A minibinder against an alphaproteobacterial haloacid dehalogenase

The target is a haloacid dehalogenase from Alphaproteobacteria, or possibly one domain of it: MRLDDYDAILCDLDGCLISGTTVLPGAKDVLDAAGERLVILSNNSTDTPETLSCRLQAMELRVPPERIVLAGTAALDHLVAFPDARICLYGSEVLRDYAQELGLTLTRAAPTHVVLTRDETYGYAQLRETLGLIASGAQLVVANPDVSHPGPDGTPVPETGSLLSAILSVHPELPYVIIGKPEPGLYRNALTRFKDGVGRVLAIGDNPRTDAEGAARLGFDFALVGPDTGIWRGLERFLRERAG

The starting design is a 68-residue helical minibinder: MSYDELRRALRRIFDRLFEEYVGGRRLPHRERVFETMFFQYILGRGRSIAEFVRRVKRYLERLARRRR

This is the structural model for those sequences.
Amino acid sequence: MRLDDYDAILCDLDGCLISGTTVLPGAKDVLDAAGERLVILSNNSTDTPETLSCRLQAMELRVPPERIVLAGTAALDHLVAFPDARICLYGSEVLRDYAQELGLTLTRAAPTHVVLTRDETYGYAQLRETLGLIASGAQLVVANPDVSHPGPDGTPVPETGSLLSAILSVHPELPYVIIGKPEPGLYRNALTRFKDGVGRVLAIGDNPRTDAEGAARLGFDFALVGPDTGIWRGLERFLRERAG
Amino acid sequence: MSYDELRRALRRIFDRLFEEYVGGRRLPHRERVFETMFFQYILGRGRSIAEFVRRVKRYLERLARRRR
């Protein structure tokens, strides 16, 4: 299989195209080769497509916001279809501004929904508040299930899933909705960017649990890439004809 | 009906309702709101045209009330 054989390419960001502020080997070449067929599909729950597009442009990677799909904004988008929703959001100021621009009703008083994203300010007080809101009937929407990612020194940085785990330690059978990978919804959301006739989809990622499992659930081909090899080395079976 | 034909038909309905309720207003996320409503229709939660229209109207009515 070659990269040109795919109608749509759903590519993870962190660990595939970038690491922090570093562009990984082969990232620019894959973006150039795939063009408009590539959509960034990320469990990022702190940015909007617009803020991420700007950050990528500063790294000389040109990906327009319409080709970026993120778990955080998708969690908020999800609630647009529930016009009576009253939302307690745990998240970044960027996501809070986005929710307000969408016209979502943000409140801590008797919300219908709690939206949990990667919120660096989430501590004991927020956990206690969350448990009270759930006890009063709020539904839990979780942007992404990731529990951690490696920090600059290799120590774990908590993700949304760690916050979720704290909630579940009190309510282990609590029903909730996960928006991000590996759930199929985020993948299907990304495919709405394409016209009829998307027959062959390639998913690219570095995470066997979220990226590979998500692709498998939908029958997509999957390319596993490593943090040390760059996207080209993990994809050489798809790109060799270009070198000839 | 093809996916593209369905998308275009629902887009025309969305655009007509948008003009009716909030016409002249530019929303930075208008396209994403349409994509969400279309995605919910595809998932079967608003599979009837009537349900799609009702969801769009309720959203636009709420958006219009927030404008002062």
């Amino acid at each position: 299989m070659r990269l040109d054989d795919y109608d749509a390419i759903l590519c993870d960001l962190d660990g595939c195209l970038i690491s922090g502020t570093t562009v990984l080997p082969g990232a620019k070449d894959v973006l150039d080769a795939a063009g408009e067929r590539l959509v960034i599909l990320s469990n990022n729950s702190t940015d909007t497509p617009e803020t991420l597009s700007c950050r990528l442009q500063a790294m000389e990677l040109r990906v327009p916001p319409e080709r970026i799909v993120l778990a955080g904004t998708a969690a908020l988008d999800h609630l647009v279809a529930f016009p009576d929703a009253r939302i307690c959001l745990y998240g970044s100021e960027v996501l809070r501004d986005y929710a307000q621009e969408l016209g979502l009703t943000l409140t801590r008083a008797a919300p219908t929904h709690v939206v949990l994203t990667r919120d660096e300010t989430y501590g004991y007080a927020q956990l206690r508040e969350t448990l009270g809101l759930i006890a009063s009937g709020a539904q839990l929407v979780v942007a992404n299930p990731d529990v951690s990612h490696p920090g600059p020194d290799g120590t774990p940085v908590p993700e949304t899933g760690s916050l979720l785990s704290a909630i579940l330690s009190v309510h282990p059978e609590l029903p909730y909705v996960i928006i991000g990978k590996p759930e199929p919804g985020l993948y299907r959301n990304a495919l709405t960017r394409f016209k009829d006739g998307v027959g062959r989809v390639l998913a690219i990622g570095d995470n066997p649990r979220t990226d590979a499992e998500g692709a498998a659930r939908l029958g997509f081909d999957f390319a596993l890439v490593g943090p040390d090899t760059g996207i080209w080395r993990g994809l050489e079976r798809f790109l060799r004809e270009r070198a000839g | 009906m093809s996916y593209d034909e369905l998308r275009r038909a629902l887009r025309r309905i969305f655009d007509r309702l948008f003009e009716e309720y909030v016409g002249g207003r530019r929303l930075p996320h208008r396209e994403r709101v349409f994509e969400t409503m279309f995605f919910q229709y595809i998932l079967g939660r608003g599979r009837s045209i009537a349900e799609f229209v009702r969801r769009v109207k309720r959203y636009l009515e709420r958006l219009a009330r927030r404008r002062r």

On the target, the site includes the helical residues D77, H78, V80 and A81 and the following loop with P83 and D84. Beside these lie E50 and a stretch from Y98 to T105, while G185 to G197 supplies a further helix and loop. The surface mixes hydrophobic side chains with charged ones, many of them acidic.

All structures and binding changes here are computed rather than measured, and reflect how a prediction model rates each variant's interface. Each variant makes one replacement in the parent, meaning the best design so far, and is compared with it.

Q40E, in the binder's second helix, is predicted to be deleterious and is dropped. The glutamine rests against target A81, but the glutamate variant cannot be placed reliably, so its contacts are unknown. A negative charge may be unwelcome so near the target's D77.

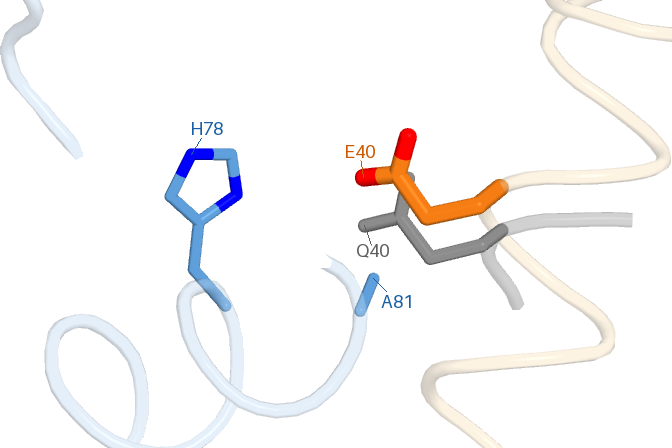
Q40E with target H78 and A81, showing the old side chain in gray, the new one in orange and target residues in blue. In every panel, a dashed line is a polar contact in that particular model; the discussion ignores those that don't recur across predictions.

R58K, in the third helix, leaves predicted binding essentially unchanged, and the parent keeps arginine. Both side chains lie against target P83 and form a salt bridge with D84, so either long, positive residue seems to serve.

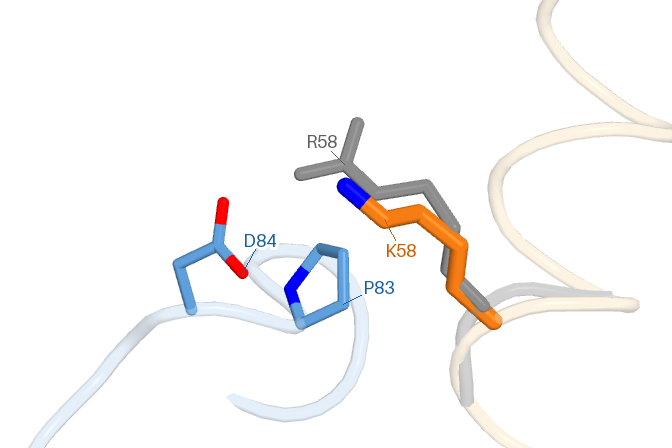
R58K beside target P83 and D84.

With T36A, in the second helix, the modelled interaction gets much stronger, and this variant becomes the parent. Threonine only grazes target D77 and V80, whereas alanine settles against both. Elsewhere, binder Q40 gains a hydrogen bond to target H78, and binder Y3 reaches target T192. A smaller residue can make better contact: removing the branched side chain probably lets the helix sit closer, and alanine also favors helical structure.

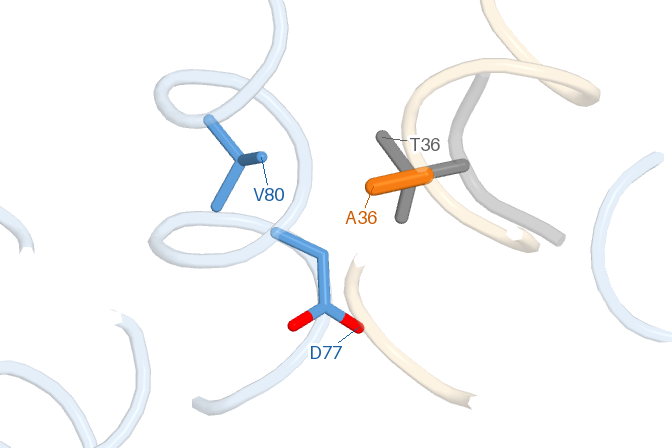
T36A with target D77 and V80.

H29Y, in the loop before the second helix, is predicted to be beneficial and is carried forward. Histidine touches target Y98 and E101 and hydrogen bonds to the latter. Tyrosine gives up that bond but keeps both neighbors and adds target L102. Covering more of this partly hydrophobic patch appears to outweigh the lost bond.

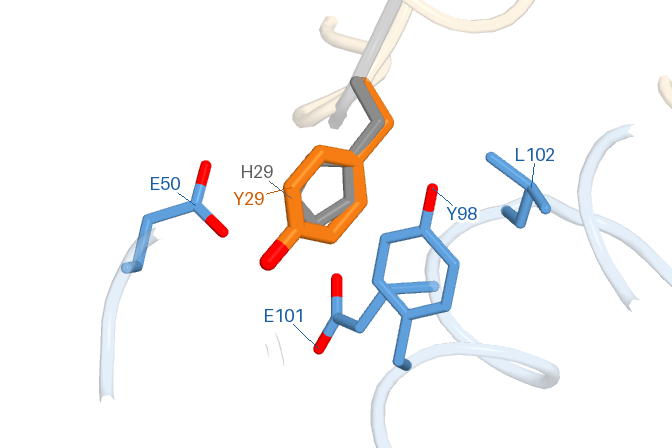
H29Y among target E50, Y98, E101 and L102.

F39Y, in the second helix, gives a poorer predicted binder and is not kept. Phenylalanine lies along target R188, N189 and T192. Tyrosine makes a hydrogen bond to the backbone of target G185 but loses T192. Accommodating the hydroxyl may shift the ring, so a new hydrogen bond need not be a net gain.

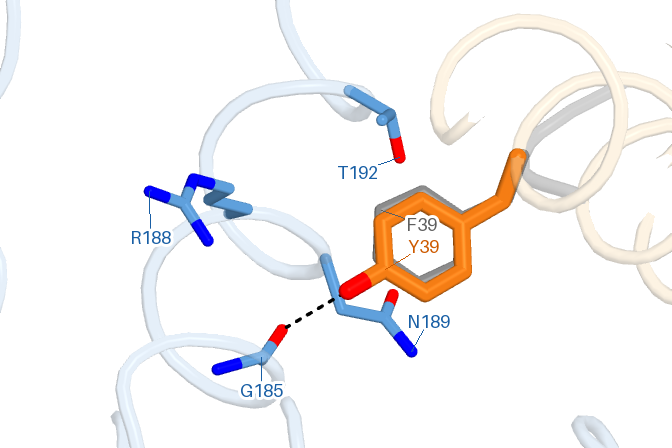
F39Y with target G185, R188, N189 and T192.

R58E reduces predicted binding, so arginine stays in the third helix. Glutamate still meets target P83, but the salt bridge to D84 is gone. Since lysine preserves that bridge at no apparent cost, positive charge is probably what matters here.

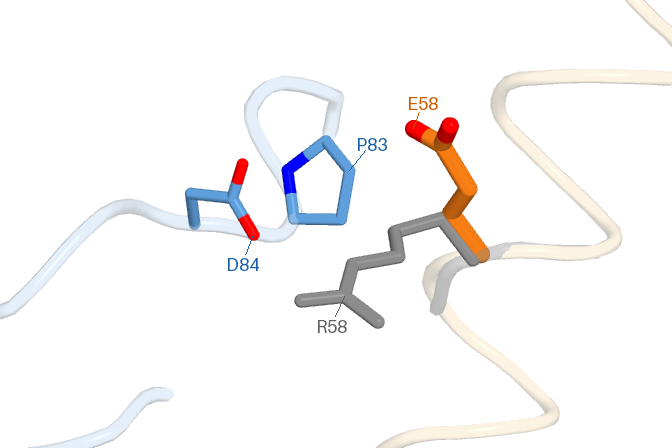
R58E next to target P83 and D84.

The Y59M variant, also altered in the third helix, is expected to be a much weaker binder and is set aside. The parent's tyrosine hydrogen bonds to the backbone of target L102. Methionine has neither the hydroxyl nor the ring, and either loss could matter, but the variant's placement is too uncertain to tell what happens.

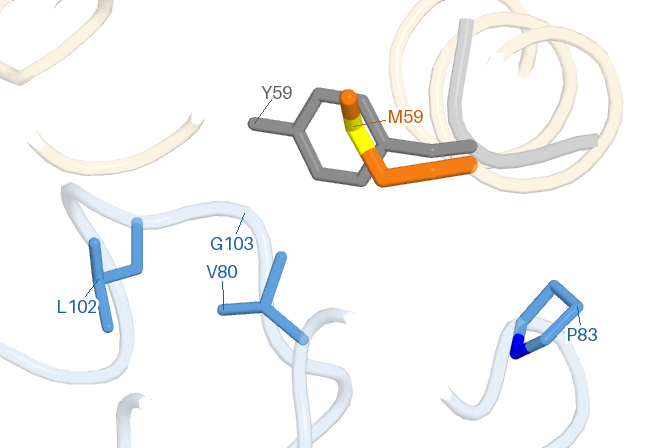
Y59M with target V80, P83, L102 and G103.

L43E, in the second helix, improves predicted binding and joins T36A and H29Y in the parent. Leucine scarcely reaches target R188, while glutamate lies against it and forms a salt bridge. The charge pairing is the likely benefit, although the first helix also adjusts: binder Y3 gains contact with target K195 and G197, and binder Y3 and D4 lose backbone hydrogen bonds with target D196.

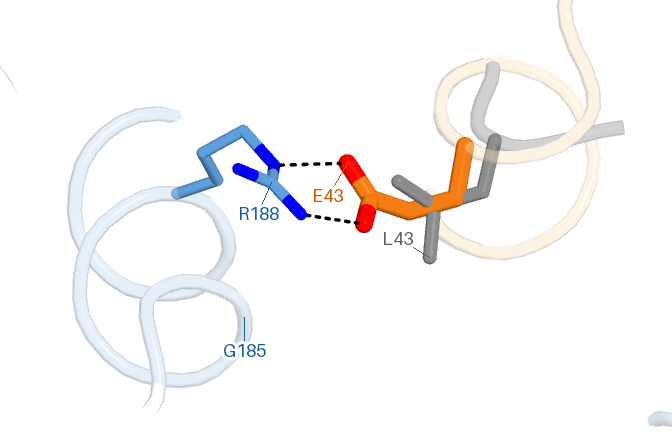
L43E beside target G185 and R188.

R32H, in the second helix, is predicted to be strongly deleterious, and the parent stands. Arginine forms a salt bridge with target E50, hydrogen bonds to Y98 and lies against D77, Y98 and L102. Histidine manages only a hydrogen bond to E50 and contact with Y98. Shorter and mostly uncharged, it presumably cannot span this acidic region as arginine does.

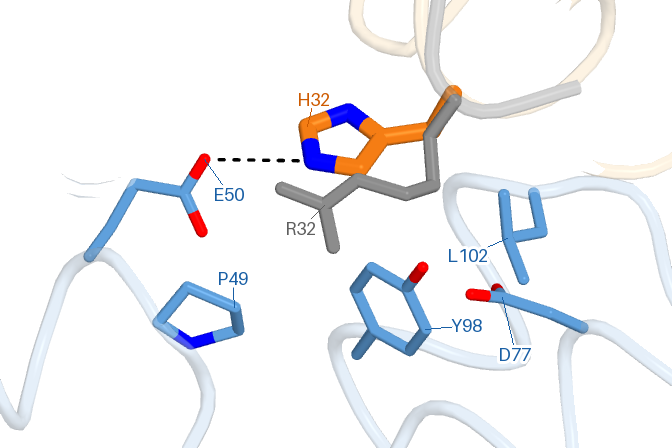
R32H with target P49, E50, D77, Y98 and L102.

With Y29N in the binder's loop, the modelled interaction gets much weaker, so tyrosine is retained. In the current parent the ring touches target E50, Y98, E101 and L102, whereas asparagine merely brushes E101. Binder R32 also loses contact with target D77, and binder Y59 with target V80, suggesting that the ring helps seat the surrounding interface.

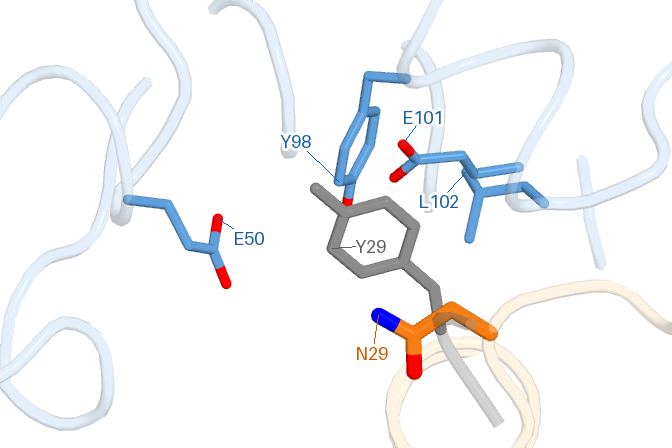
Y29N among target E50, Y98, E101 and L102.

F39T makes a far poorer predicted binder and is discarded. Phenylalanine now covers target G185, R188, N189 and T192, while threonine holds no consistent contact. Binder R7 also loses its hydrogen bond to the backbone of target T192. Threonine seems too short to reach the target helix, and a new salt bridge between binder R32 and target D77 does not make up the loss.

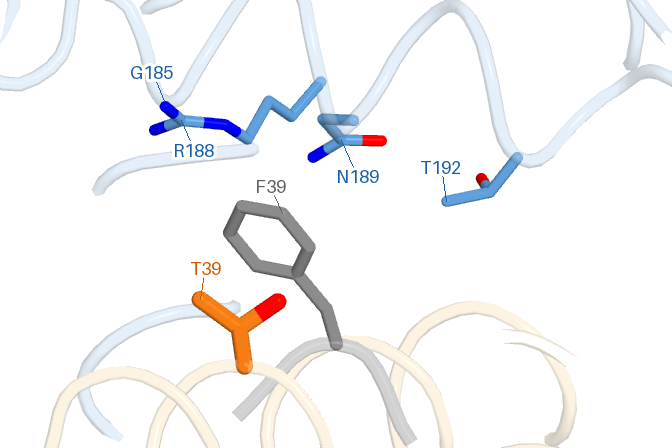
F39T with target G185, R188, N189 and T192.

R62T, in the third helix, is predicted to be neutral and is not adopted. Arginine rests on target P83, hydrogen bonds to its backbone and to T105, and forms a salt bridge with D84. Threonine only skims P83 and T105. The contacts do not explain why so much can go at so little cost.

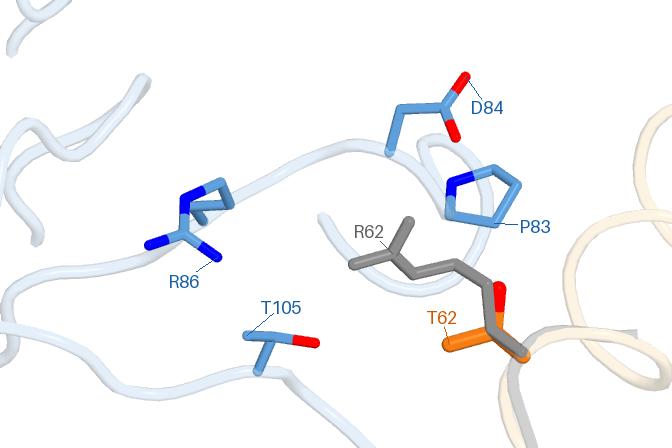
R62T near target P83, D84, R86 and T105.

F39Y, tried again in the parent that now carries E43, once more reduces predicted binding and is left out. As before, tyrosine gains a hydrogen bond to the backbone of target G185 and loses T192. Binder F38 picks up that T192 contact and binder E35 forms a salt bridge with target R193, but these apparently do not compensate.

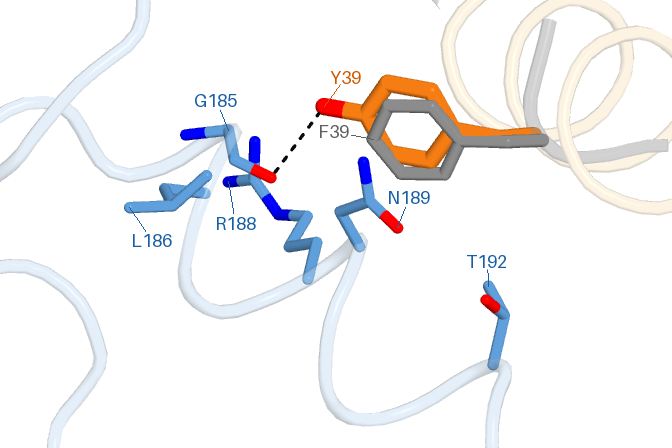
F39Y with target G185, L186, R188, N189 and T192.

Predicted binding is about unchanged by Y3F, in the first helix, so the parent keeps tyrosine. Tyrosine lies along target K195, D196 and G197. Phenylalanine instead touches target T192 and makes a backbone hydrogen bond with D196. Binder S2 and D4 also gain hydrogen bonds with that aspartate, while binder R66 loses its bond to the backbone of target G103. The gains and losses may roughly cancel.

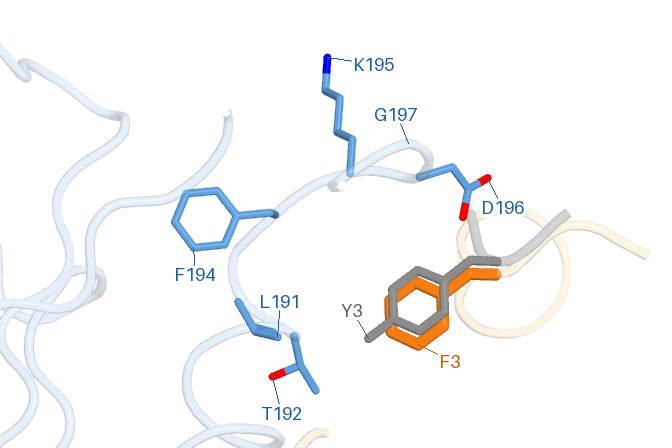
Y3F with target L191, T192, F194, K195, D196 and G197.

The loop variant Y29S is expected to be a much weaker binder and is not carried forward. Serine touches target E101 and hydrogen bonds to its backbone, but loses the ring's contacts with E50, Y98 and L102. Binder R32 gains a salt bridge to target E101 while again losing D77. Together with the histidine and asparagine results, this suggests that position 29 depends more on a broad aromatic surface than on hydrogen bonding.

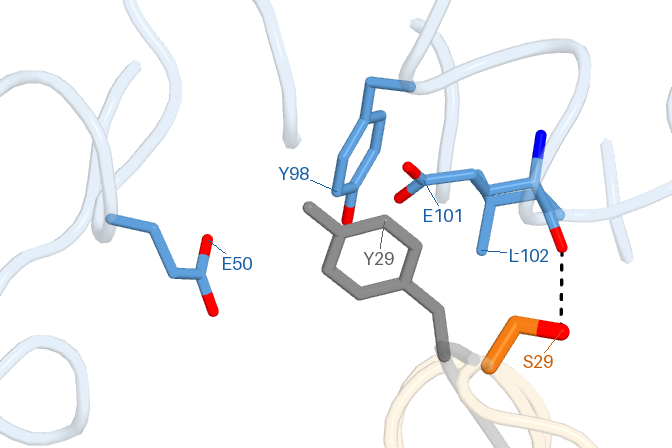
Y29S among target E50, Y98, E101 and L102.

The best design overall carries H29Y, T36A and L43E, has a confidently modelled interface, and is a far better predicted binder than the start: MSYDELRRALRRIFDRLFEEYVGGRRLPYRERVFEAMFFQYIEGRGRSIAEFVRRVKRYLERLARRRR

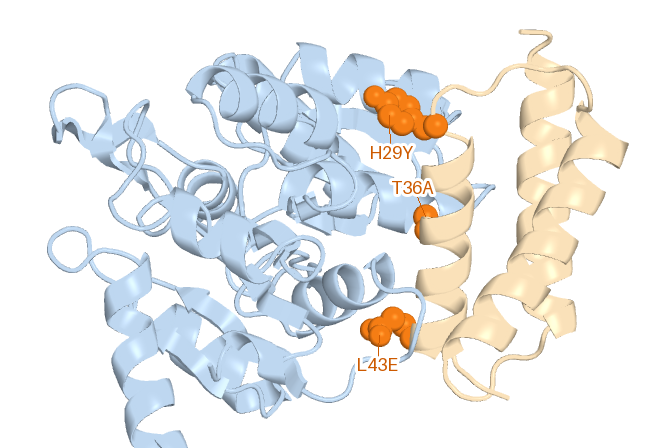
The whole final complex, with the target in pale blue, the binder in pale orange and the side chains that differ from the start as orange spheres.

Against this target, the predictions favor an interface carried by the binder's second helix and the loop before it. Position 29 does best with a large aromatic residue over target Y98 and L102, and position 32 with arginine reaching target E50. Position 36 favors a small alanine against target D77 and V80, position 39 a phenylalanine along the target helix from G185 to T192, and position 43 a glutamate paired with target R188.

On the binder's third helix, the predictions favor a positive charge at 58, opposite target D84, and tyrosine at 59, bonded to the backbone of target L102. Binder positions 3 and 62 tolerate the replacements tried. The changes to avoid, by these predictions, are small polar residues at 29, histidine at 32, threonine or tyrosine at 39, glutamate at 40 or 58, and methionine at 59. Close fit and locally matched charge generally fare better than a hydrogen bond gained at the expense of an aromatic contact.